Researcher: The target is a Coprococcus catus protein annotated as a predicted transcriptional regulator.

Target sequence: MDHSESPIILRLKKATTELLLLSLLDEEDMYGYQLASEIKQRSHELCACKETSLYPILNRLLEKDLVSTSNVVTEKKKIRVYYHLSKTGKEYYEDMKKNYAAYITTVNNFLKLEV

Starting nanobody, numbered sequentially: EVQLVESGGGLVQPGGSLRLSCAASGFTFSSKIMAWFRQAPGKEREFVAESDPGGSTDYGASVVGRFTMSRDDSKNTVYLQMNSLRAEDTAVYYCAALVMRGGGSPDAYWGQGTLVTVSS

Co-folded model of the target and the binder:
Amino acid sequence: MDHSESPIILRLKKATTELLLLSLLDEEDMYGYQLASEIKQRSHELCACKETSLYPILNRLLEKDLVSTSNVVTEKKKIRVYYHLSKTGKEYYEDMKKNYAAYITTVNNFLKLEV
Amino acid sequence: EVQLVESGGGLVQPGGSLRLSCAASGFTFSSKIMAWFRQAPGKEREFVAESDPGGSTDYGASVVGRFTMSRDDSKNTVYLQMNSLRAEDTAVYYCAALVMRGGGSPDAYWGQGTLVTVSS
């Protein structure tokens, strides 16, 4: 991972991965492997993280009733745990997205960055 | 817009082989469960094969041992290699990208299908 050594990238990934997960679950229900794969592909690997790193975040979202789970049994009798964005989770996501946008705009202006 | 386009169907003699392809666009291919289904005239659509993200495969009982599914994430394409074809394999073959709609509702994006005729 070409960006794994940049301190600012690592901190930003930690701060934003929850928001990325919520945005994906707003589109459709997904299981952990799919979520990790989507983050990797859509960010062109910049925001990529291991599937195992997602589960603590997903568990916190579950504890707050912002997401729910369902078990789907495959043809090979494997169990896939799909995450679903709850109605409360959707409201939280929209609010967090607004706060993120305001914060980043402010930081970009402070740093005199063009976006 | 999601698009799945099957190709490679045609007329083949019993015992012959065909390779089907399905080119996909409009979604993150590498994160999707991809599948092949088929529908013979007057019959219900039948599961043929599926491939997980990461390439694990599973097959319907009627085709196991004869058909092989593969995927190439770099080309957004799945393949179905069909060997030892039989008359009962005659069907329209459909490519599918499996999705889970909100509320745990299974669904799929479907291609238009490609016709395979095994004639004797």
């Amino acid at each position: 991972m070409d960006h794994s050594e940049s301190p600012i990238i690592l901190r930003l990934k930690k701060a934003t991965t929850e928001l990325l997960l919520l945005s994906l679950l707003d589109e459709e229900d997904m299981y952990g492997y799919q979520l990790a794969s989507e983050i990797k592909q859509r960010s062109h690997e910049l925001c990529a993280c291991k599937e195992t790193s997602l589960y603590p975040i997903l568990n916190r979202l579950l504890e707050k009733d912002l997401v729910s789970t369902s078990n789907v049994v495959t043809e090979k009798k494997k169990i896939r745990v799909y995450y679903h964005l709850s109605k409360t989770g959707k409201e939280y996501y929209e609010d967090m997205k607004k706060n993120y946008a305001a914060y980043i705009t402010t930081v970009n202006n402070f740093l005199k960055l063009e976006v | 817009e999601v698009q799945l386009v099957e190709s490679g169907g045609g007329l083949v003699q019993p015992g012959g082989s065909l390779r089907l392809s399905c080119a996909a666009s409009g979604f993150t291919f590498s994160s999707k469960i991809m599948a092949w289904f088929r529908q013979a005239p007057g019959k219900e659509r039948e599961f043929v094969a599926e491939s997980d993200p990461g390439g694990s495969t599973d097959y319907g009982a009627s085709v196991v041992g004869r058909f092989t599914m593969s995927r190439d994430d770099s080309k957004n394409t799945v393949y179905l290699q069909m060997n030892s074809l039989r008359a009962e394999d005659t069907a329209v073959y459909y490519c599918a990208a499996l999705v889970m709609r909100g509320g745990g509702s299974p669904d799929a994006y479907w291609g238009q299908g490609t016709l395979v005729t095994v004639s004797s």

Modeller: All structures and binding outcomes here are computational estimates, and none has been measured.

Researcher: How is predicted binding affected by G54L with V99I?

Modeller: Negatively. In the starting design, our first parent, CDR2's G54 only grazes target Y33, and CDR3's V99 grazes target E28. The mutant has no reliable pose, so contacts cannot tell us which larger side chain is responsible.

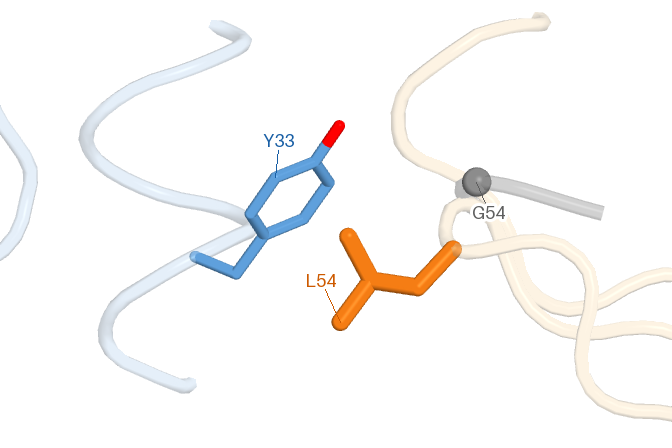
G54L beside target Y33, with the old side chain gray, the new one orange and target residues blue. Each close-up shows one of several predicted models, with close polar atoms joined by dashes; the text counts only contacts that most of the models share.

Researcher: What do G54E, T57I and Y59D, all in CDR2, do to predicted affinity?

Modeller: They raise it, and this mutant becomes the parent. E54 packs against target Y33, which glycine hardly reached. I57 keeps threonine's backbone hydrogen bond to target K76, and position 59 has no lasting contact either way. Binder S31 loses a hydrogen bond to target E38. The new packing may help, though the mutations aren't tested separately.

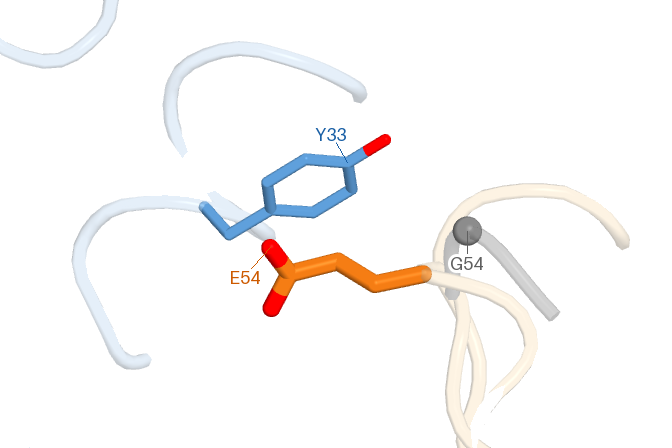
G54E beside target Y33.

Researcher: Does the S30L, K32Q, G103D mutant show enhanced predicted affinity over the parent?

Modeller: No, greatly diminished, with no dependable pose. In the parent, CDR1's S30 brushes target S37 and Q41, K32 forms a salt bridge with target E28, and CDR3's G103 lies by target D29 and H84. Removing a positive charge and adding a negative one near those acids is plausibly unfavorable.

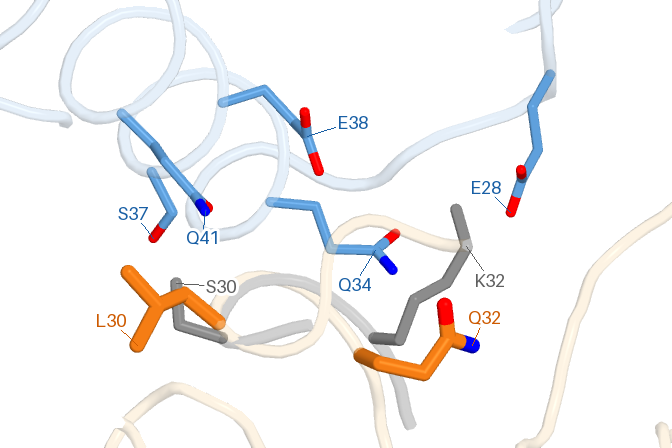
S30L and K32Q with target E28, Q34, S37, E38 and Q41.

Researcher: How does modelled binding respond to D52S with G102R?

Modeller: Positively, so both carry forward. R102 in CDR3 lies along target D26, E27 and E28 and forms a salt bridge with D26. An arginine suits that acidic patch, despite target K90 nearby. In CDR2, S52 gives up aspartate's salt bridge to target R80, but binder E54 now pairs with R80, and also packs against and hydrogen-bonds to target Y31. Either mutation could contribute.

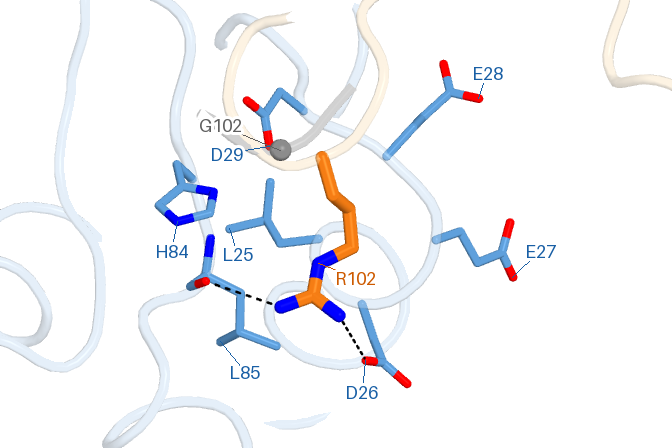
G102R with target L25 through D29, H84 and L85.

Researcher: What do M100A and P106L in CDR3 do to expected affinity?

Modeller: They reduce it. M100 rests against target D29 and Y82 and makes a backbone hydrogen bond with D29, whereas alanine keeps only the Y82 contact. L106 gains packing on target V72 and T74. Elsewhere, binder E50 loses its salt bridge to target R80, so the cost may extend beyond the mutated loop. The parent stays.

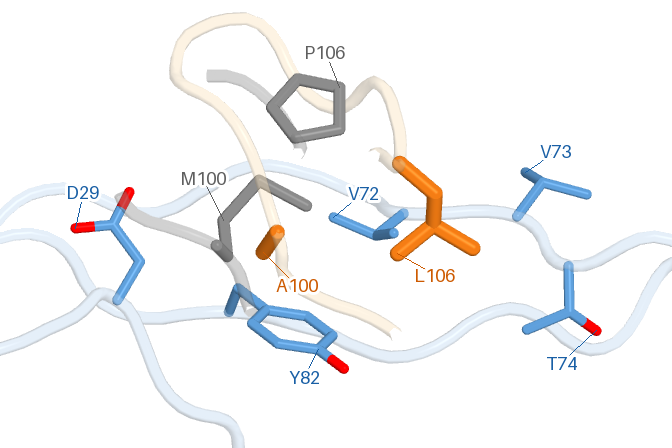
M100A and P106L with target D29, V72, V73, T74 and Y82.

Researcher: Is the K32R, E54G mutant predicted to bind more tightly than the parent?

Modeller: No, more weakly. R32 preserves the salt bridge with target E28. Glycine at 54, however, gives up the packing on target Y31 and Y33, the hydrogen bond to Y31 and the salt bridge with R80. I infer that losing the glutamate is the main cost.

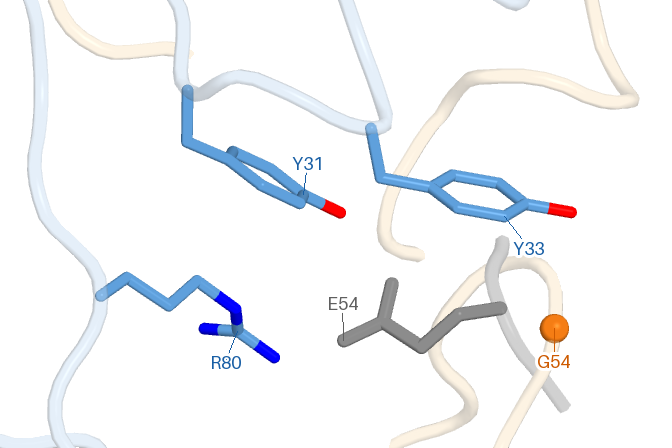
E54G with target Y31, Y33 and R80.

Researcher: How is predicted binding affected by I33L with M100F?

Modeller: Very negatively. CDR1's I33 packs on target Y31 and R80, while leucine retains only Y31. F100 keeps the backbone bond to target D29 and the contact with Y82, but no longer packs on D29. Binder R102 also loses its salt bridge to target D26. Both replacements are hydrophobic, so shape may be what matters.

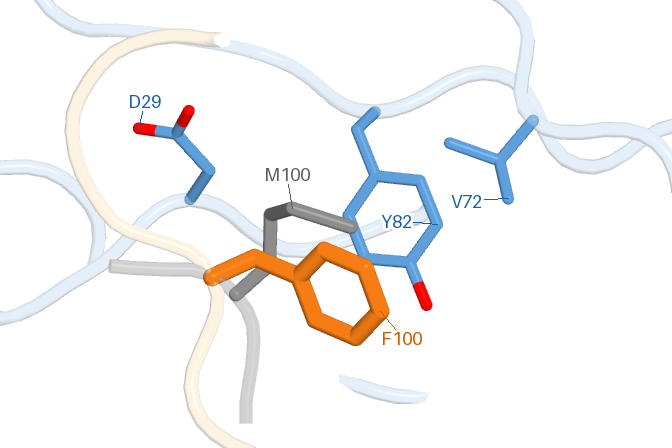
M100F with target D29, V72 and Y82.

Researcher: What happens to computed affinity with D58F and R101K?

Modeller: It drops sharply. Position 58 in CDR2 packs on target K76 as either residue, and position 101 in CDR3 only skims target D29 as either. The contacts don't explain the drop, although an acid may suit the nearby target lysines better than an aromatic ring does.

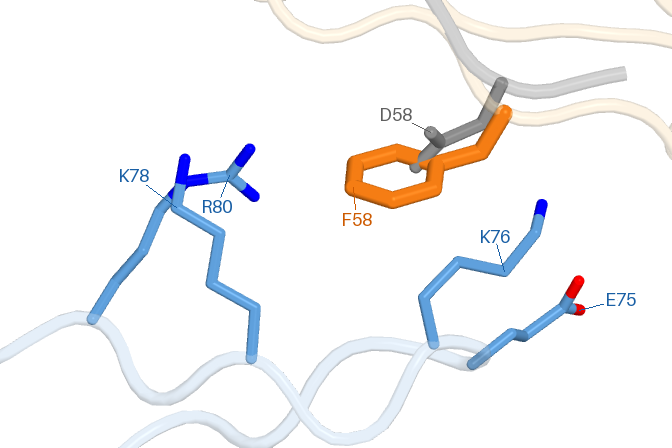
D58F with target E75, K76, K78 and R80.

Researcher: Does K32R with I57P enhance predicted affinity over the parent?

Modeller: Yes, and this is the new parent. R32 again holds target E28, and neither I57 nor P57 makes a stable target contact. Nearby, binder S52 gains a hydrogen bond to target R80, and binder D58 trades packing on target K76 for a backbone hydrogen bond. Proline may steady CDR2, but its effect isn't isolated. K32R's success in this pairing adds to the suspicion that E54G caused the earlier loss.

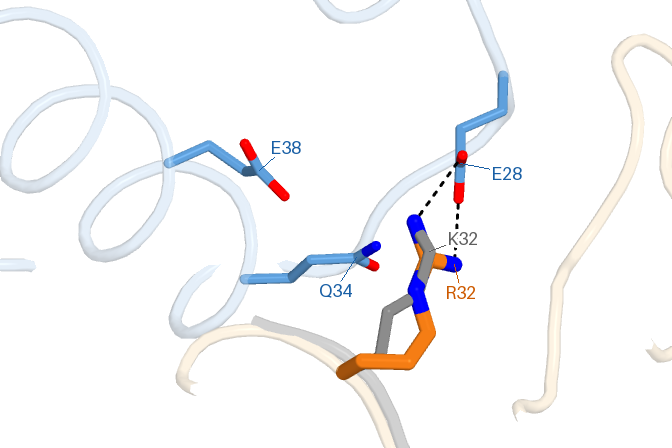
K32R with target E28, Q34 and E38.

Researcher: How does modelled binding fare with S56E and R101Q?

Modeller: Much worse. CDR2's S56 hydrogen-bonds to target K78, and glutamate turns that into a salt bridge, which looks attractive. Q101 touches target D29 as lightly as arginine did, but binder G103 loses its backbone bonds to target D29 and H84. Both mutants replacing R101 do badly, so it may support CDR3 indirectly, though each carries another mutation.

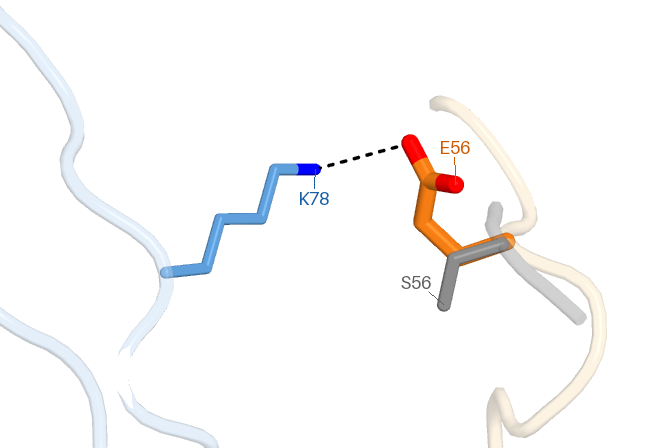
S56E beside target K78.

Researcher: What do I33S, R102K and G103D do to predicted affinity?

Modeller: They lower it. S33 replaces packing on target Y31 and R80 with hydrogen bonds. K102 keeps the salt bridge to target D26 but lacks arginine's contacts with L85. D103 loses glycine's backbone bonds to target D29 and H84, and binder G104 lets go of D29 too. The flexible, uncharged glycine probably helps this turn approach an acidic surface.

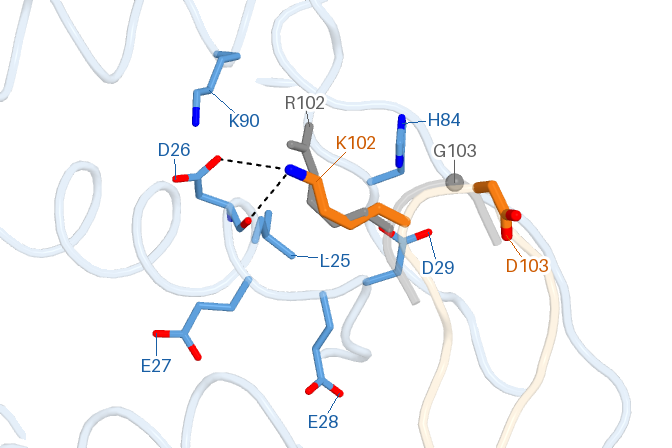
R102K and G103D with target L25 through D29, H84 and K90.

Researcher: Is the M100A, S105A mutant expected to outbind the parent?

Modeller: No, they are comparable, and the parent is kept. A100 retains target Y82 but loses D29 and V72, while CDR3's position 105 has no persistent contact as either residue. Binder R102 loses its salt bridge to target D26, and binder E50 gains contacts with target T74, perhaps compensating. So methionine isn't indispensable, and the earlier loss cannot be pinned on M100A alone.

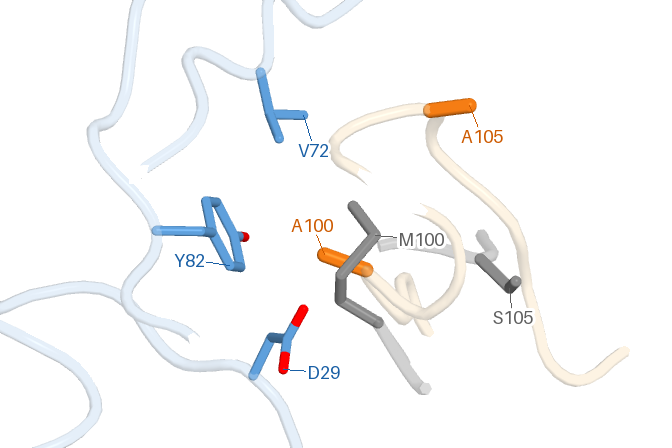
M100A and S105A with target D29, V72 and Y82.

Researcher: How is predicted binding affected by S52T, S56N and D59F in CDR2?

Modeller: It suffers heavily. T52 loses serine's hydrogen bond to target R80, N56 loses the one to target K78, and F59 finds no steady partner. The salt bridges from binder E54 to R80 and binder D58 to K78 also disappear. Larger side chains may upset this polar network.

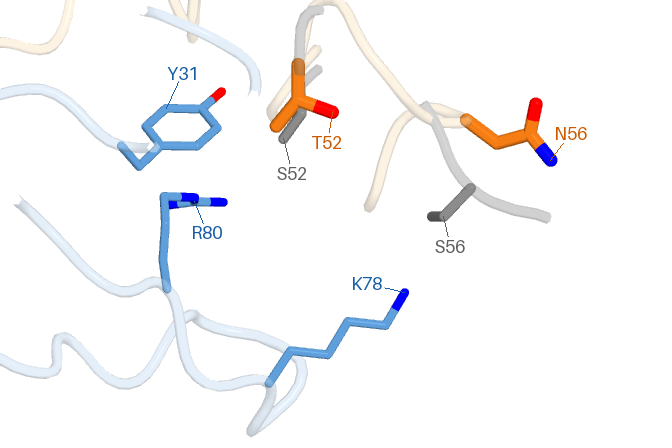
S52T and S56N with target Y31, K78 and R80.

Researcher: What do I33Y and V99K do to modelled affinity?

Modeller: They reduce it greatly. Y33 on the binder still packs on target Y31 and R80, but binder S52 loses its bond to R80, and binder E54 ends up near target E51, a like charge. K99 hardly touches target E28, where valine packed. Extra bulk may shift the loops, and an opposite charge nearby doesn't guarantee a salt bridge.

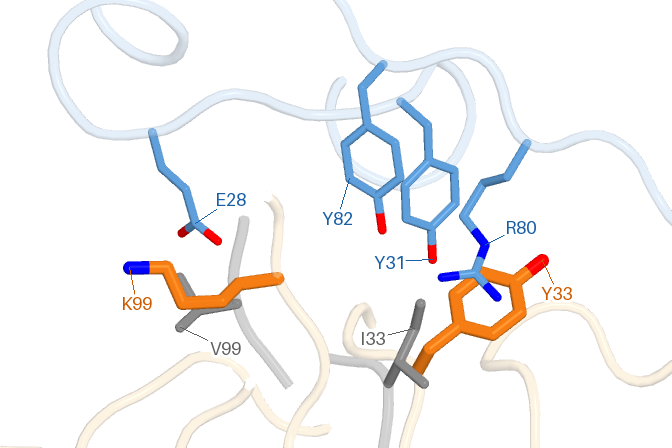
I33Y and V99K with target E28, Y31, R80 and Y82.

Researcher: Does the R32H, P53A, R102A mutant show enhanced predicted affinity?

Modeller: No, it is far weaker, and its pose is uncertain. The mutations remove the arginines that pair with target E28 and D26, plus the CDR2 proline resting on target Y33. Losing positive charge opposite the acidic patch is a likely cause, though the effects can't be separated.

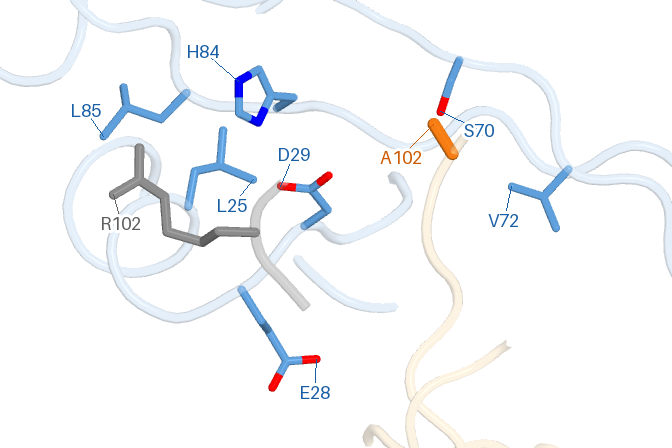
R102A, laid onto the parent's pose, with target L25, E28, D29, S70, V72, H84 and L85.

Researcher: How does computed binding change with E54G, M100R and R102K?

Modeller: It weakens severely, and no trustworthy pose emerges. Judging from the parent, glycine removes the side chain holding target Y31, Y33 and R80. R100 puts a charge where methionine packs on target V72 and Y82 as well as D29, and K102 shortens the residue reaching target L85.

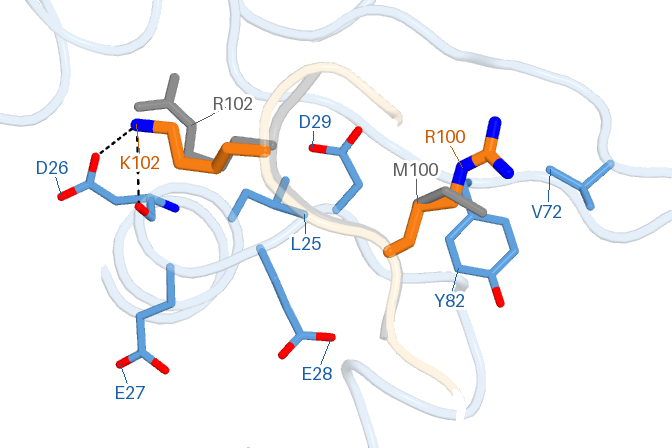
R102K and M100R with target L25 through D29, V72 and Y82.

Researcher: And what do E54G, M100G and R102K do to predicted affinity?

Modeller: They also cut it far below the parent's, again without a credible pose. Glycine at 100 removes the side-chain packing altogether. Since both versions fare so poorly, arginine at 100 can't be the whole explanation, and the shared E54G and R102K are plausible contributors.

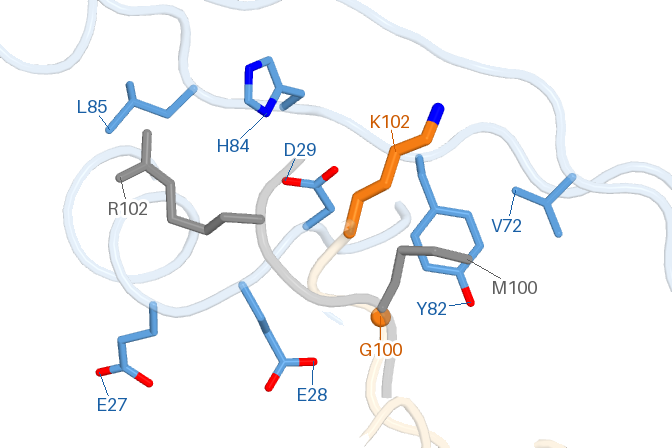
R102K and M100G, laid onto the parent's pose, with target E27, E28, D29, V72, Y82, H84 and L85.

Researcher: Which design is best overall?

Modeller: The K32R, I57P mutant. Relative to the start it carries K32R, D52S, G54E, T57P, Y59D and G102R, and it is predicted to bind far better, with a confidently modelled interface.

Its sequence: EVQLVESGGGLVQPGGSLRLSCAASGFTFSSRIMAWFRQAPGKEREFVAESSPEGSPDDGASVVGRFTMSRDDSKNTVYLQMNSLRAEDTAVYYCAALVMRRGGSPDAYWGQGTLVTVSS

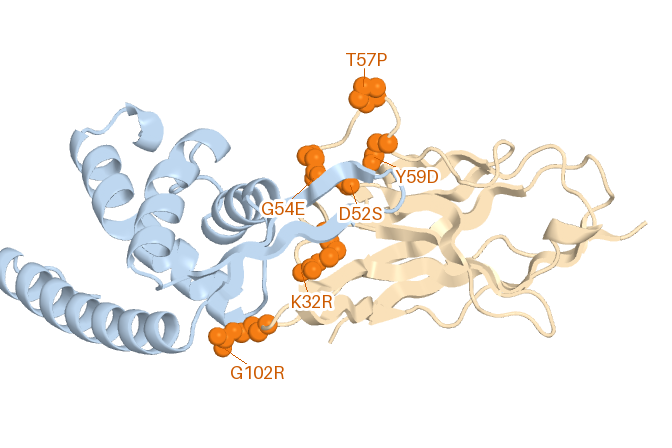
The final complex, with the target pale blue, the binder pale orange and side chains differing from the start as orange spheres.

Researcher: What does this target want from a binder?

Modeller: The predictions favor matching its oppositely charged patches. The acidic stretch from D26 to D29 suits positive binder residues, with R32 on E28 and R102 on D26, while binder G103 and G104 offer backbone bonds to D29. The target's basic K78 and R80 suit the binder acids E50, E54 and D58, supported by small serines at 52 and 56.

The target's Y31 and Y33 provide packing for binder I33, P53 and E54. Binder V99 rests on target E28, and M100 on V72 and Y82, although alanine can be tolerated at 100. Binder T28 and S31 add hydrogen bonds at target S37 and E38.

The predictions disfavor mutants that replace I33, R101 or R102, return 54 to glycine, enlarge the serines at 52 and 56, or put an acid at 103. Every mutant combines several mutations, so these preferences for individual positions remain inferences.